The target was aspartate 1-decarboxylase, with this sequence: MQCTMLKAKLHQARVTHAELEYEGSCAIDGDLMDMAGILEYEQIQIYNIDNGERFETYAIRGEAGSKIISVNGAAAHKAQPGDRVIICAYANYTSAELINFKPSLIYMAEGNEVKGTSNAIPVQVA

The starting binder was a nanobody, with this sequence: DVQLVESGGGLVQAGGSLRLSCAASGFTFSKYFMYWGRQAPGKGREWVSGIGSGGTFKAYASSVKGRFTISRDNAKNTLYLQMNNLKPEDTALYYCAKRDTAKGNQWYWGQGTQVTVSS

This is the structural model for those sequences.
Amino acid sequence: MQCTMLKAKLHQARVTHAELEYEGSCAIDGDLMDMAGILEYEQIQIYNIDNGERFETYAIRGEAGSKIISVNGAAAHKAQPGDRVIICAYANYTSAELINFKPSLIYMAEGNEVKGTSNAIPVQVA
Amino acid sequence: DVQLVESGGGLVQAGGSLRLSCAASGFTFSKYFMYWGRQAPGKGREWVSGIGSGGTFKAYASSVKGRFTISRDNAKNTLYLQMNNLKPEDTALYYCAKRDTAKGNQWYWGQGTQVTVSS
Repeated sequence: MQCTMLKAKLHQARVTHAELEYEGSCAIDGDLMDMAGILEYEQIQIYNIDNGERFETYAIRGEAGSKIISVNGAAAHKAQPGDRVIICAYANYTSAELINFKPSLIYMAEGNEVKGTSNAIPVQVA
Repeated sequence: DVQLVESGGGLVQAGGSLRLSCAASGFTFSKYFMYWGRQAPGKGREWVSGIGSGGTFKAYASSVKGRFTISRDNAKNTLYLQMNNLKPEDTALYYCAKRDTAKGNQWYWGQGTQVTVSS
């Protein structure tokens, strides 16, 4: 049995650029990709908090340390600089791999600084 | 076999400084994002700091930002944490860590080095 699981999440990252003319659908700071465990060309889902758009694209490595989040090509119609986004990567896991599975959750602050990491989402309190 | 061996802990007065080291082996150190965490008595593990493979990307928990500096020497396979202006609440067992994303995001932790800050 295989399950598709949330492998990694960049929570409330800020879009820095929106570039219709650039190839590649989302450039992400290479250090952020490494911290999250997102590979170049890996499929990602982007959820735009500020306009409600949800779309899928692939990740391209941006310059490490630059804190870039650039939505390129056709995806540039779905986001603009300053928007808050949730960037998710999903992967398929076998039952054996799921025994010790934990997601990589990266919580972002202003300027795409990292303010925290976790491997579990807190229980929602009513 | 991944091995992470921490050193440099000890007893220090409040306001003092310590530098922790983590010797890494069993993997290509220069290719991995590396982390410091800590565990105070009676508490769970807390993320302290992280550093990108090239050593330029650095991130810190709010409780230590401005006081702690993470660094690495890829030629020596060693991770460092410079801790300045130490406070009693910094007392904890400090661990270095790496993550393997291929097997469900498995964490590898060292055995830790004790830091005790007296007032």

The site centred on a helical stretch of the target, D31 to A36, with the loop after it and nearby strands. The binder's F33, in CDR1, lay against target D34 and M35, and F57, in CDR2, against D31 and L32. Binder Y35 and R99 both hydrogen-bonded to the backbone of M35. Binder W47 and A59 covered the target strand from V114 to T117, while CDR3 reached target G37, K7 and K102.

Residues are numbered sequentially along each chain, not by an antibody scheme. Every structure and every effect on binding described here came from computation, and none was measured in an experiment.

The first variant, F33L, had lower predicted affinity than the starting design. The phenylalanine ring had rested on target D34 and M35, and with leucine the complex could not be modelled reliably. A smaller, branched side chain may have covered that face of the helix less well.

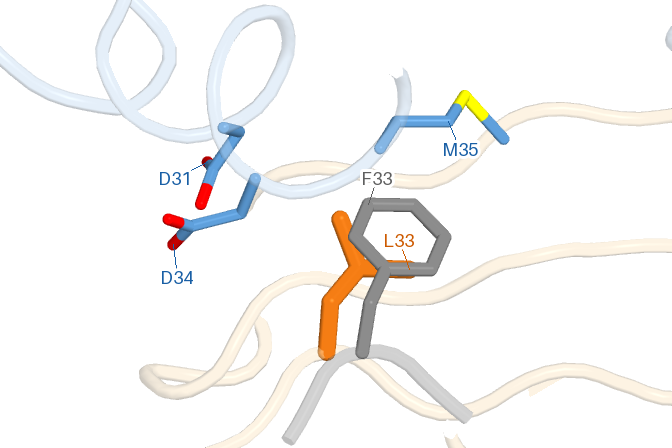
F33L is shown beside target D31, D34 and M35, with the old side chain gray, the new one orange and target residues blue. Here and below, any dashes link polar atoms that lie close in one sampled model; some don't hold up in repeat predictions, and the text doesn't count them.

Pairing F33L with A59M made predicted affinity far lower than at the start. Binder A59 had sat against target V114, where a long methionine might have been crowded. The larger drop than with F33L alone suggested an added cost, though there was no dependable structure to show why.

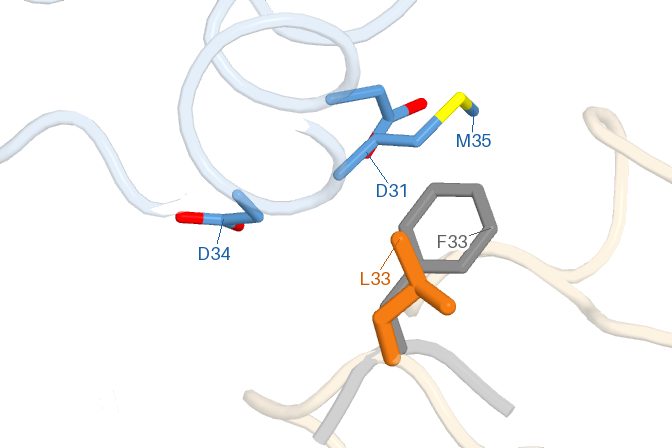
The F33L change of this pair is shown with target D31, D34 and M35.

R99H with G104D, both in CDR3, left predicted affinity about the same. Histidine gave up the arginine's hydrogen bond to target M35 and leaned on target S104. Aspartate lost the glycine's backbone bond to target K102 and only grazed that region. Elsewhere, binder Y35 lost its bond to M35, while F57 gained contact with that residue. Gains and losses may have cancelled, and the starting design remained the current lead.

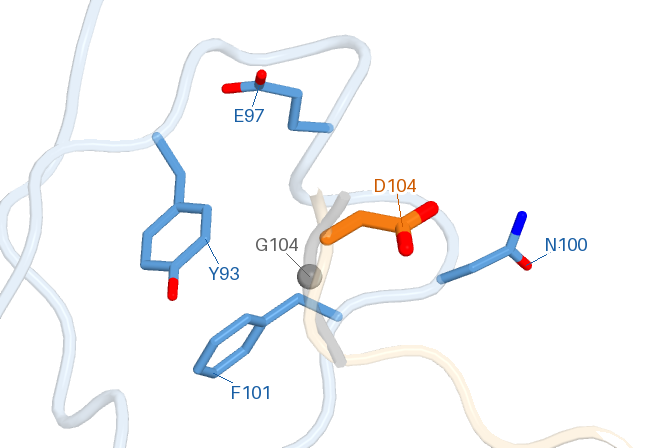
G104D is shown with target Y93, E97, N100 and F101.

For F33Y with Y35I, predicted affinity was lower. Isoleucine has no hydroxyl to replace the tyrosine's hydrogen bond to the backbone of target M35. That was a plausible cost, but the binding geometry was uncertain and the two changes came together.

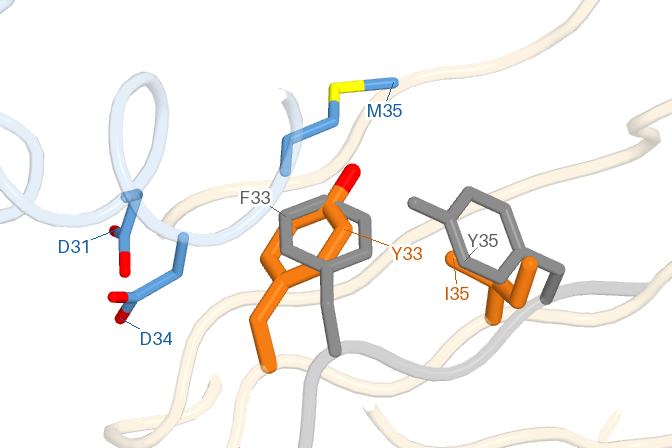
F33Y and Y35I are shown near target D31, D34 and M35.

F33S gave far lower predicted affinity. No trustworthy arrangement of the complex emerged, but serine is small and polar, and probably could not replace the broad surface that the ring had laid over target D34 and M35.

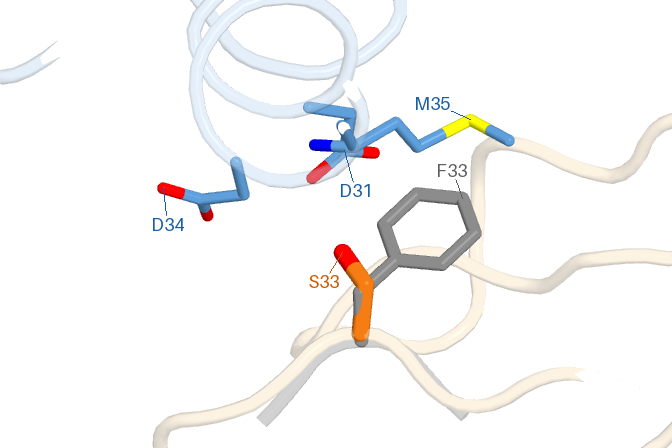
F33S is shown with target D31, D34 and M35.

With T101A, in CDR3, predicted affinity was higher. Threonine had touched target G37, whereas alanine lay against both G37 and L39. The smaller, nonpolar side chain perhaps let CDR3 settle more closely onto this target loop. The gain came even though binder G104 and N105 lost their hydrogen bonds to target K102, and N105 its packing there. This variant became the current lead.

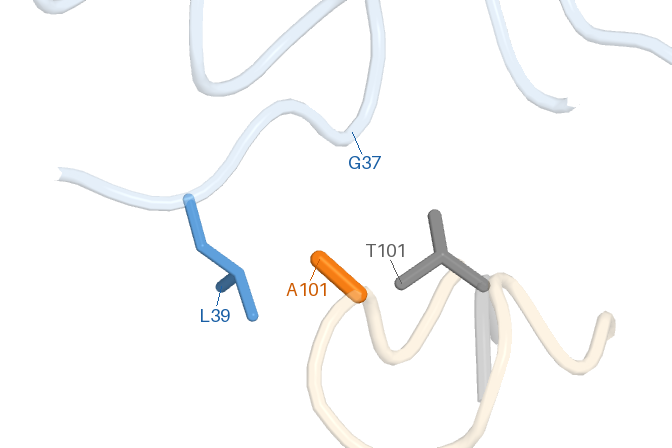
T101A is shown beside target G37 and L39.

On that background, F33N made predicted affinity far lower. Asparagine put a short polar amide where the ring had met target D34 and M35. The binder could not be placed with confidence, but as with serine, lost nonpolar contact was a reasonable inference.

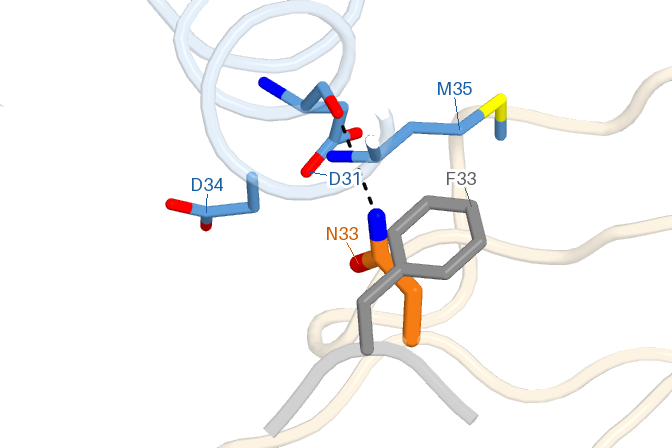
F33N is shown with target D31, D34 and M35.

R99I with Q106L, both in CDR3, gave far higher predicted affinity. In the current lead, arginine had hydrogen-bonded to the backbones of target M35 and A36 and to target S104. Isoleucine only brushed the stretch from D34 to G37, and neither residue at binder position 106 made steady contact. New hydrogen bonds appeared nearby, however, from the backbone of binder G104 to target Y93 and from binder N105 to the backbone of A36. The pair may have helped by reshaping CDR3, though neither change could be credited alone. Both were carried forward.

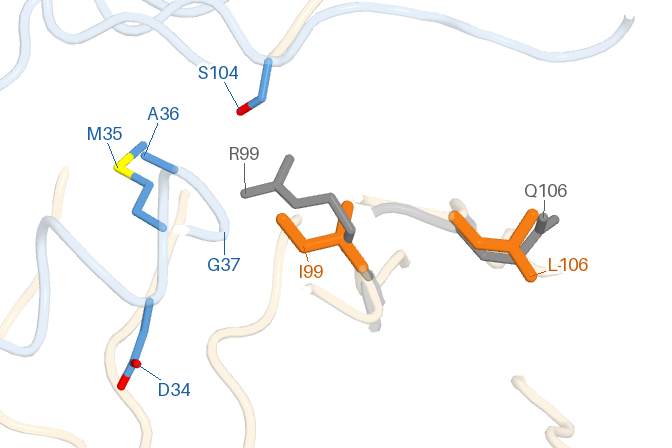
R99I and Q106L are shown with target D34, M35, A36, G37 and S104.

Combining F57Y with A101E left predicted affinity far lower than that of the current lead, and the binder shifted on the target. Tyrosine kept the contact with target D31 but lost L32. Glutamate still lay against G37 and L39, but brought its negative charge close to target D34. Charge repulsion and a poorer fit of the hydroxyl-bearing ring could each have contributed.

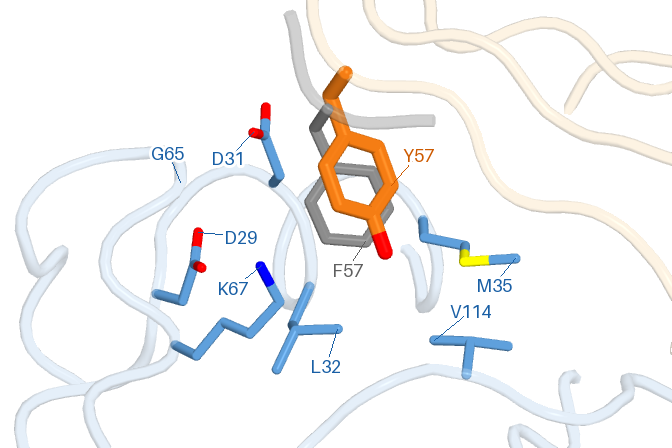
F57Y is shown amid target residues including D31, L32, M35 and V114.

Predicted affinity was far lower for F33M. Methionine kept the contacts with target D34 and M35 and even reached D31, so the contacts alone did not explain the drop. Possibly a flat, rigid ring suited this surface better than a flexible chain did.

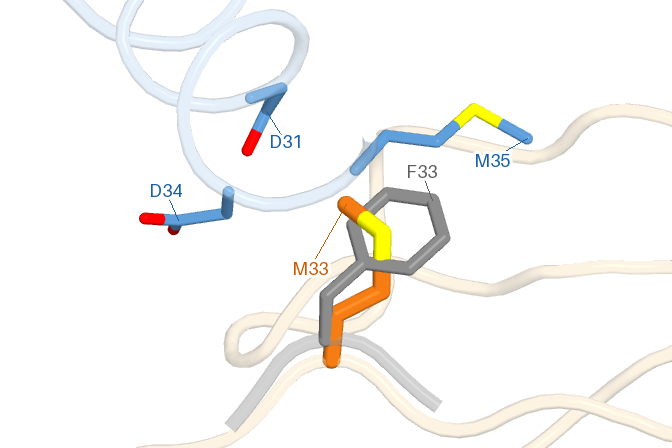
F33M is shown beside target D31, D34 and M35.

The variant carrying Y32T and A102L had higher predicted affinity. Binder position 32, in CDR1, made no lasting contact before or after. In CDR3, alanine had scarcely reached target L39, whereas leucine packed against it. Binder N105 also exchanged its hydrogen bond to the backbone of target K7 for one to target S104. The meeting of two leucines offered a likely hydrophobic explanation, although Y32T could have contributed indirectly. Both changes joined the current lead.

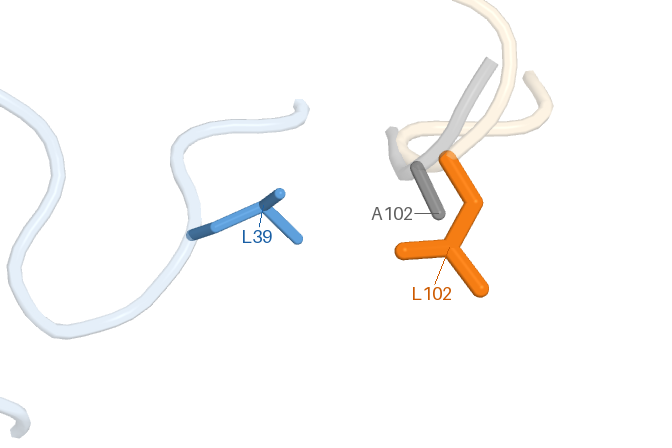
A102L is shown with target L39.

F57Y with A101Y resulted in far lower predicted affinity. By now binder F57 lay against target D31, L32 and M35, and A101 against G37 and L39. The variant yielded no reliable structure. Tyrosine may have been too bulky for the alanine's place, but F57Y was common to this pair and the earlier one with A101E, so it could have accounted for much of both losses.

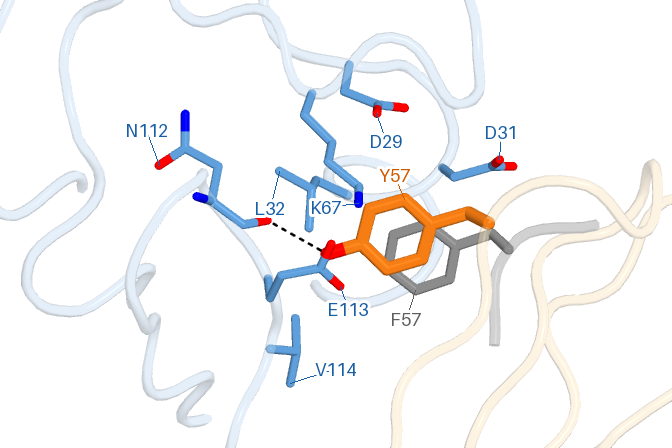
F57Y is shown with target residues including D31, L32, E113 and V114.

When F57I was combined with W107H, predicted affinity was far lower. Isoleucine held on to target D31 but not L32 or M35, and binder Y35 lost both its hydrogen bond and its packing with M35. In CDR3, histidine skimmed target K102, S104 and N119 much as tryptophan had. The contacts therefore pointed to a looser hold on the helix, without isolating either change.

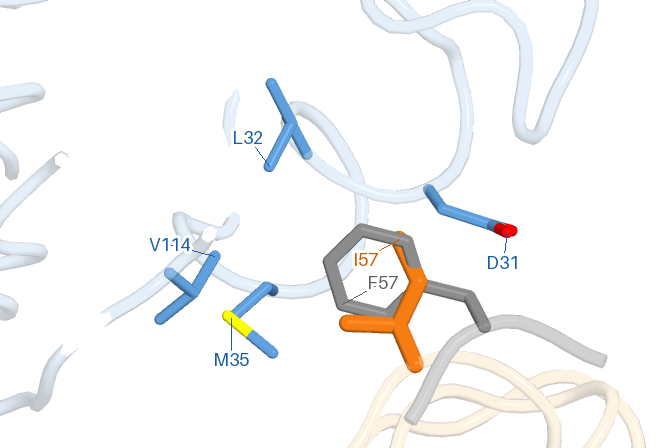
F57I is shown with target D31, L32, M35 and V114.

F57E on its own gave far lower predicted affinity. Glutamate formed a salt bridge with target K67 and still touched D31, but it lost L32 and M35 and placed a negative charge near D31 and E113. The salt bridge apparently could not make up for repulsion and lost hydrophobic packing.

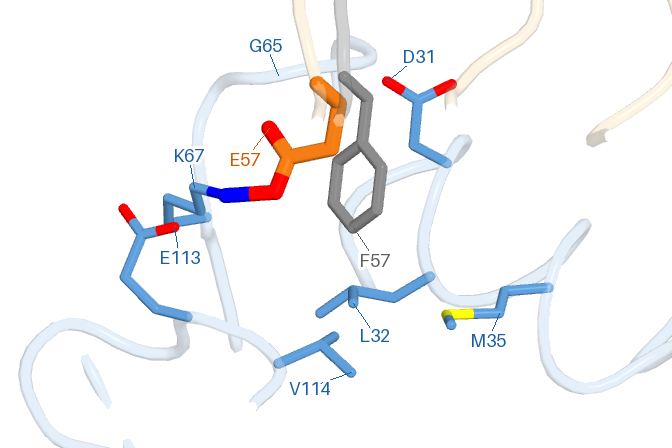
F57E is shown among target residues including D31, L32, M35, K67 and E113.

With Y35L and G52A, predicted affinity was far lower. Binder Y35 had both packed against target M35 and bonded to its backbone, a bond that a leucine side chain cannot make. G52, in CDR2, had lain at the edge of target D31, perhaps with little room for a methyl group. The modelled complex was too uncertain to distinguish these explanations.

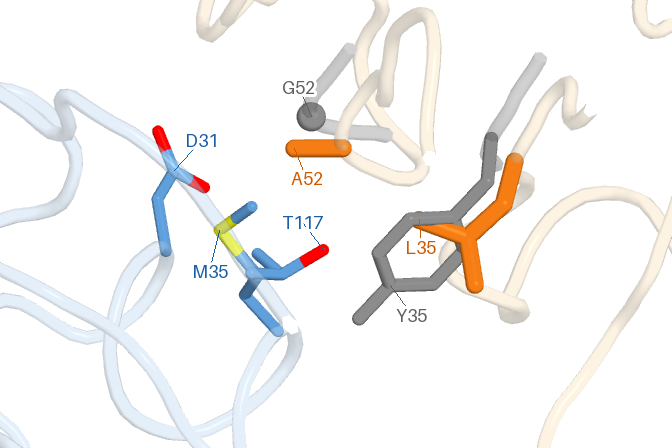
Y35L and G52A are shown with target D31, M35 and T117.

The pair F33I and G52S had far lower predicted affinity. It removed the ring from target D34 and M35 and added a side chain near D31. No convincing placement was found, and although the loss resembled earlier ones at binder position 33, serine may have shared in it.

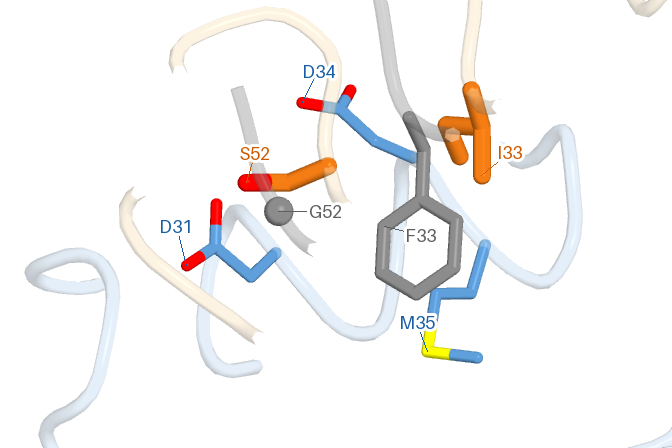
F33I and G52S are shown near target D31, D34 and M35.

For F33Y with W107L, predicted affinity was essentially unchanged. Tyrosine covered target D34 and M35 as phenylalanine had, suggesting that either ring could serve. Leucine kept only a glancing contact with target N119. Binder Y35 lost its bond and packing with M35, and N105 its packing with target G37, with no clear net cost. Neither change was kept.

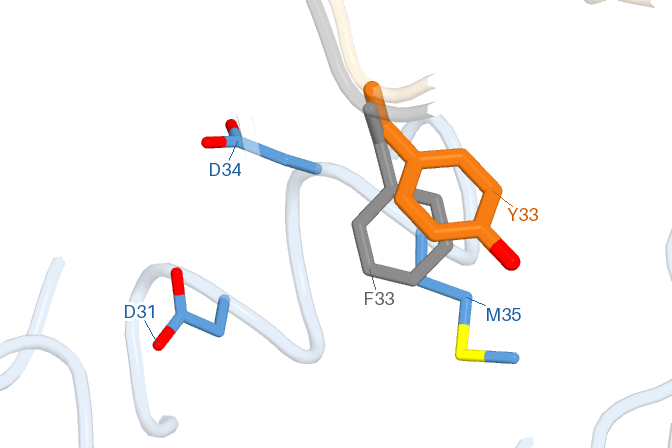
F33Y is shown beside target D31, D34 and M35.

S53A, in CDR2, made no appreciable difference to predicted affinity. Serine and alanine each only just reached target D31, so the hydroxyl probably contributed little. The current lead stood.

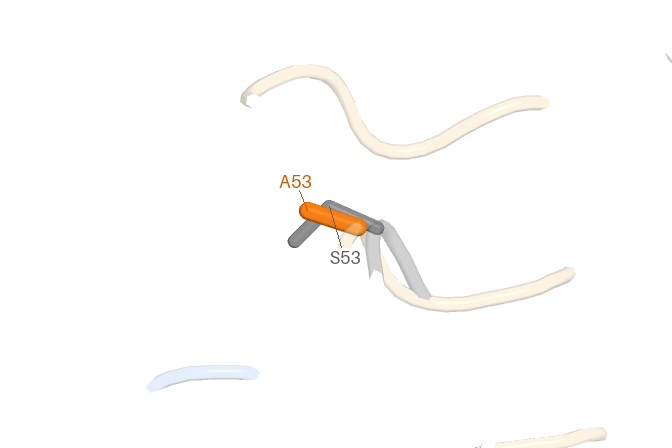
S53A is shown with no target residue close enough to be drawn.

The best design overall carried Y32T, R99I, T101A, A102L and Q106L. Its predicted affinity was far higher than the starting design's, and its interface was modelled with confidence.

Its sequence was: DVQLVESGGGLVQAGGSLRLSCAASGFTFSKTFMYWGRQAPGKGREWVSGIGSGGTFKAYASSVKGRFTISRDNAKNTLYLQMNNLKPEDTALYYCAKIDALKGNLWYWGQGTQVTVSS

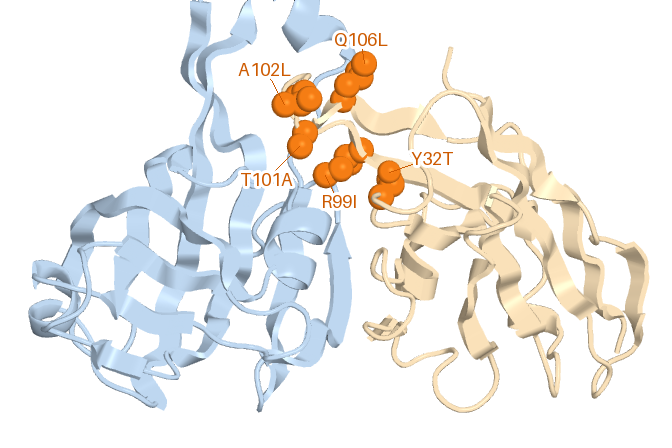
The whole final complex is shown with the target pale blue, the binder pale orange and side chains that differ from the start as orange spheres.

Against this target, the predictions favored aromatic side chains on the helix: phenylalanine, or possibly tyrosine, at binder position 33 over target D34 and M35, and phenylalanine at 57 over D31, L32 and M35. They also supported keeping binder Y35 beside M35, although it was only replaced in pairs and its hydrogen bond was sometimes lost without penalty. Binder W47 and a small A59 continued to cover the neighbouring strand.

In CDR3, the predictions favored nonpolar residues facing target G37 and L39, with alanine at 101 and leucine at 102, the latter tested alongside T32. They preferred I99 and L106 as a pair, with binder G104 and N105 supplying hydrogen bonds. They argued against polar or non-aromatic replacements at 33 and 57, against acidic side chains near target D31, D34 and E113, and, less certainly, against added bulk at binder positions 52, 59 and 101.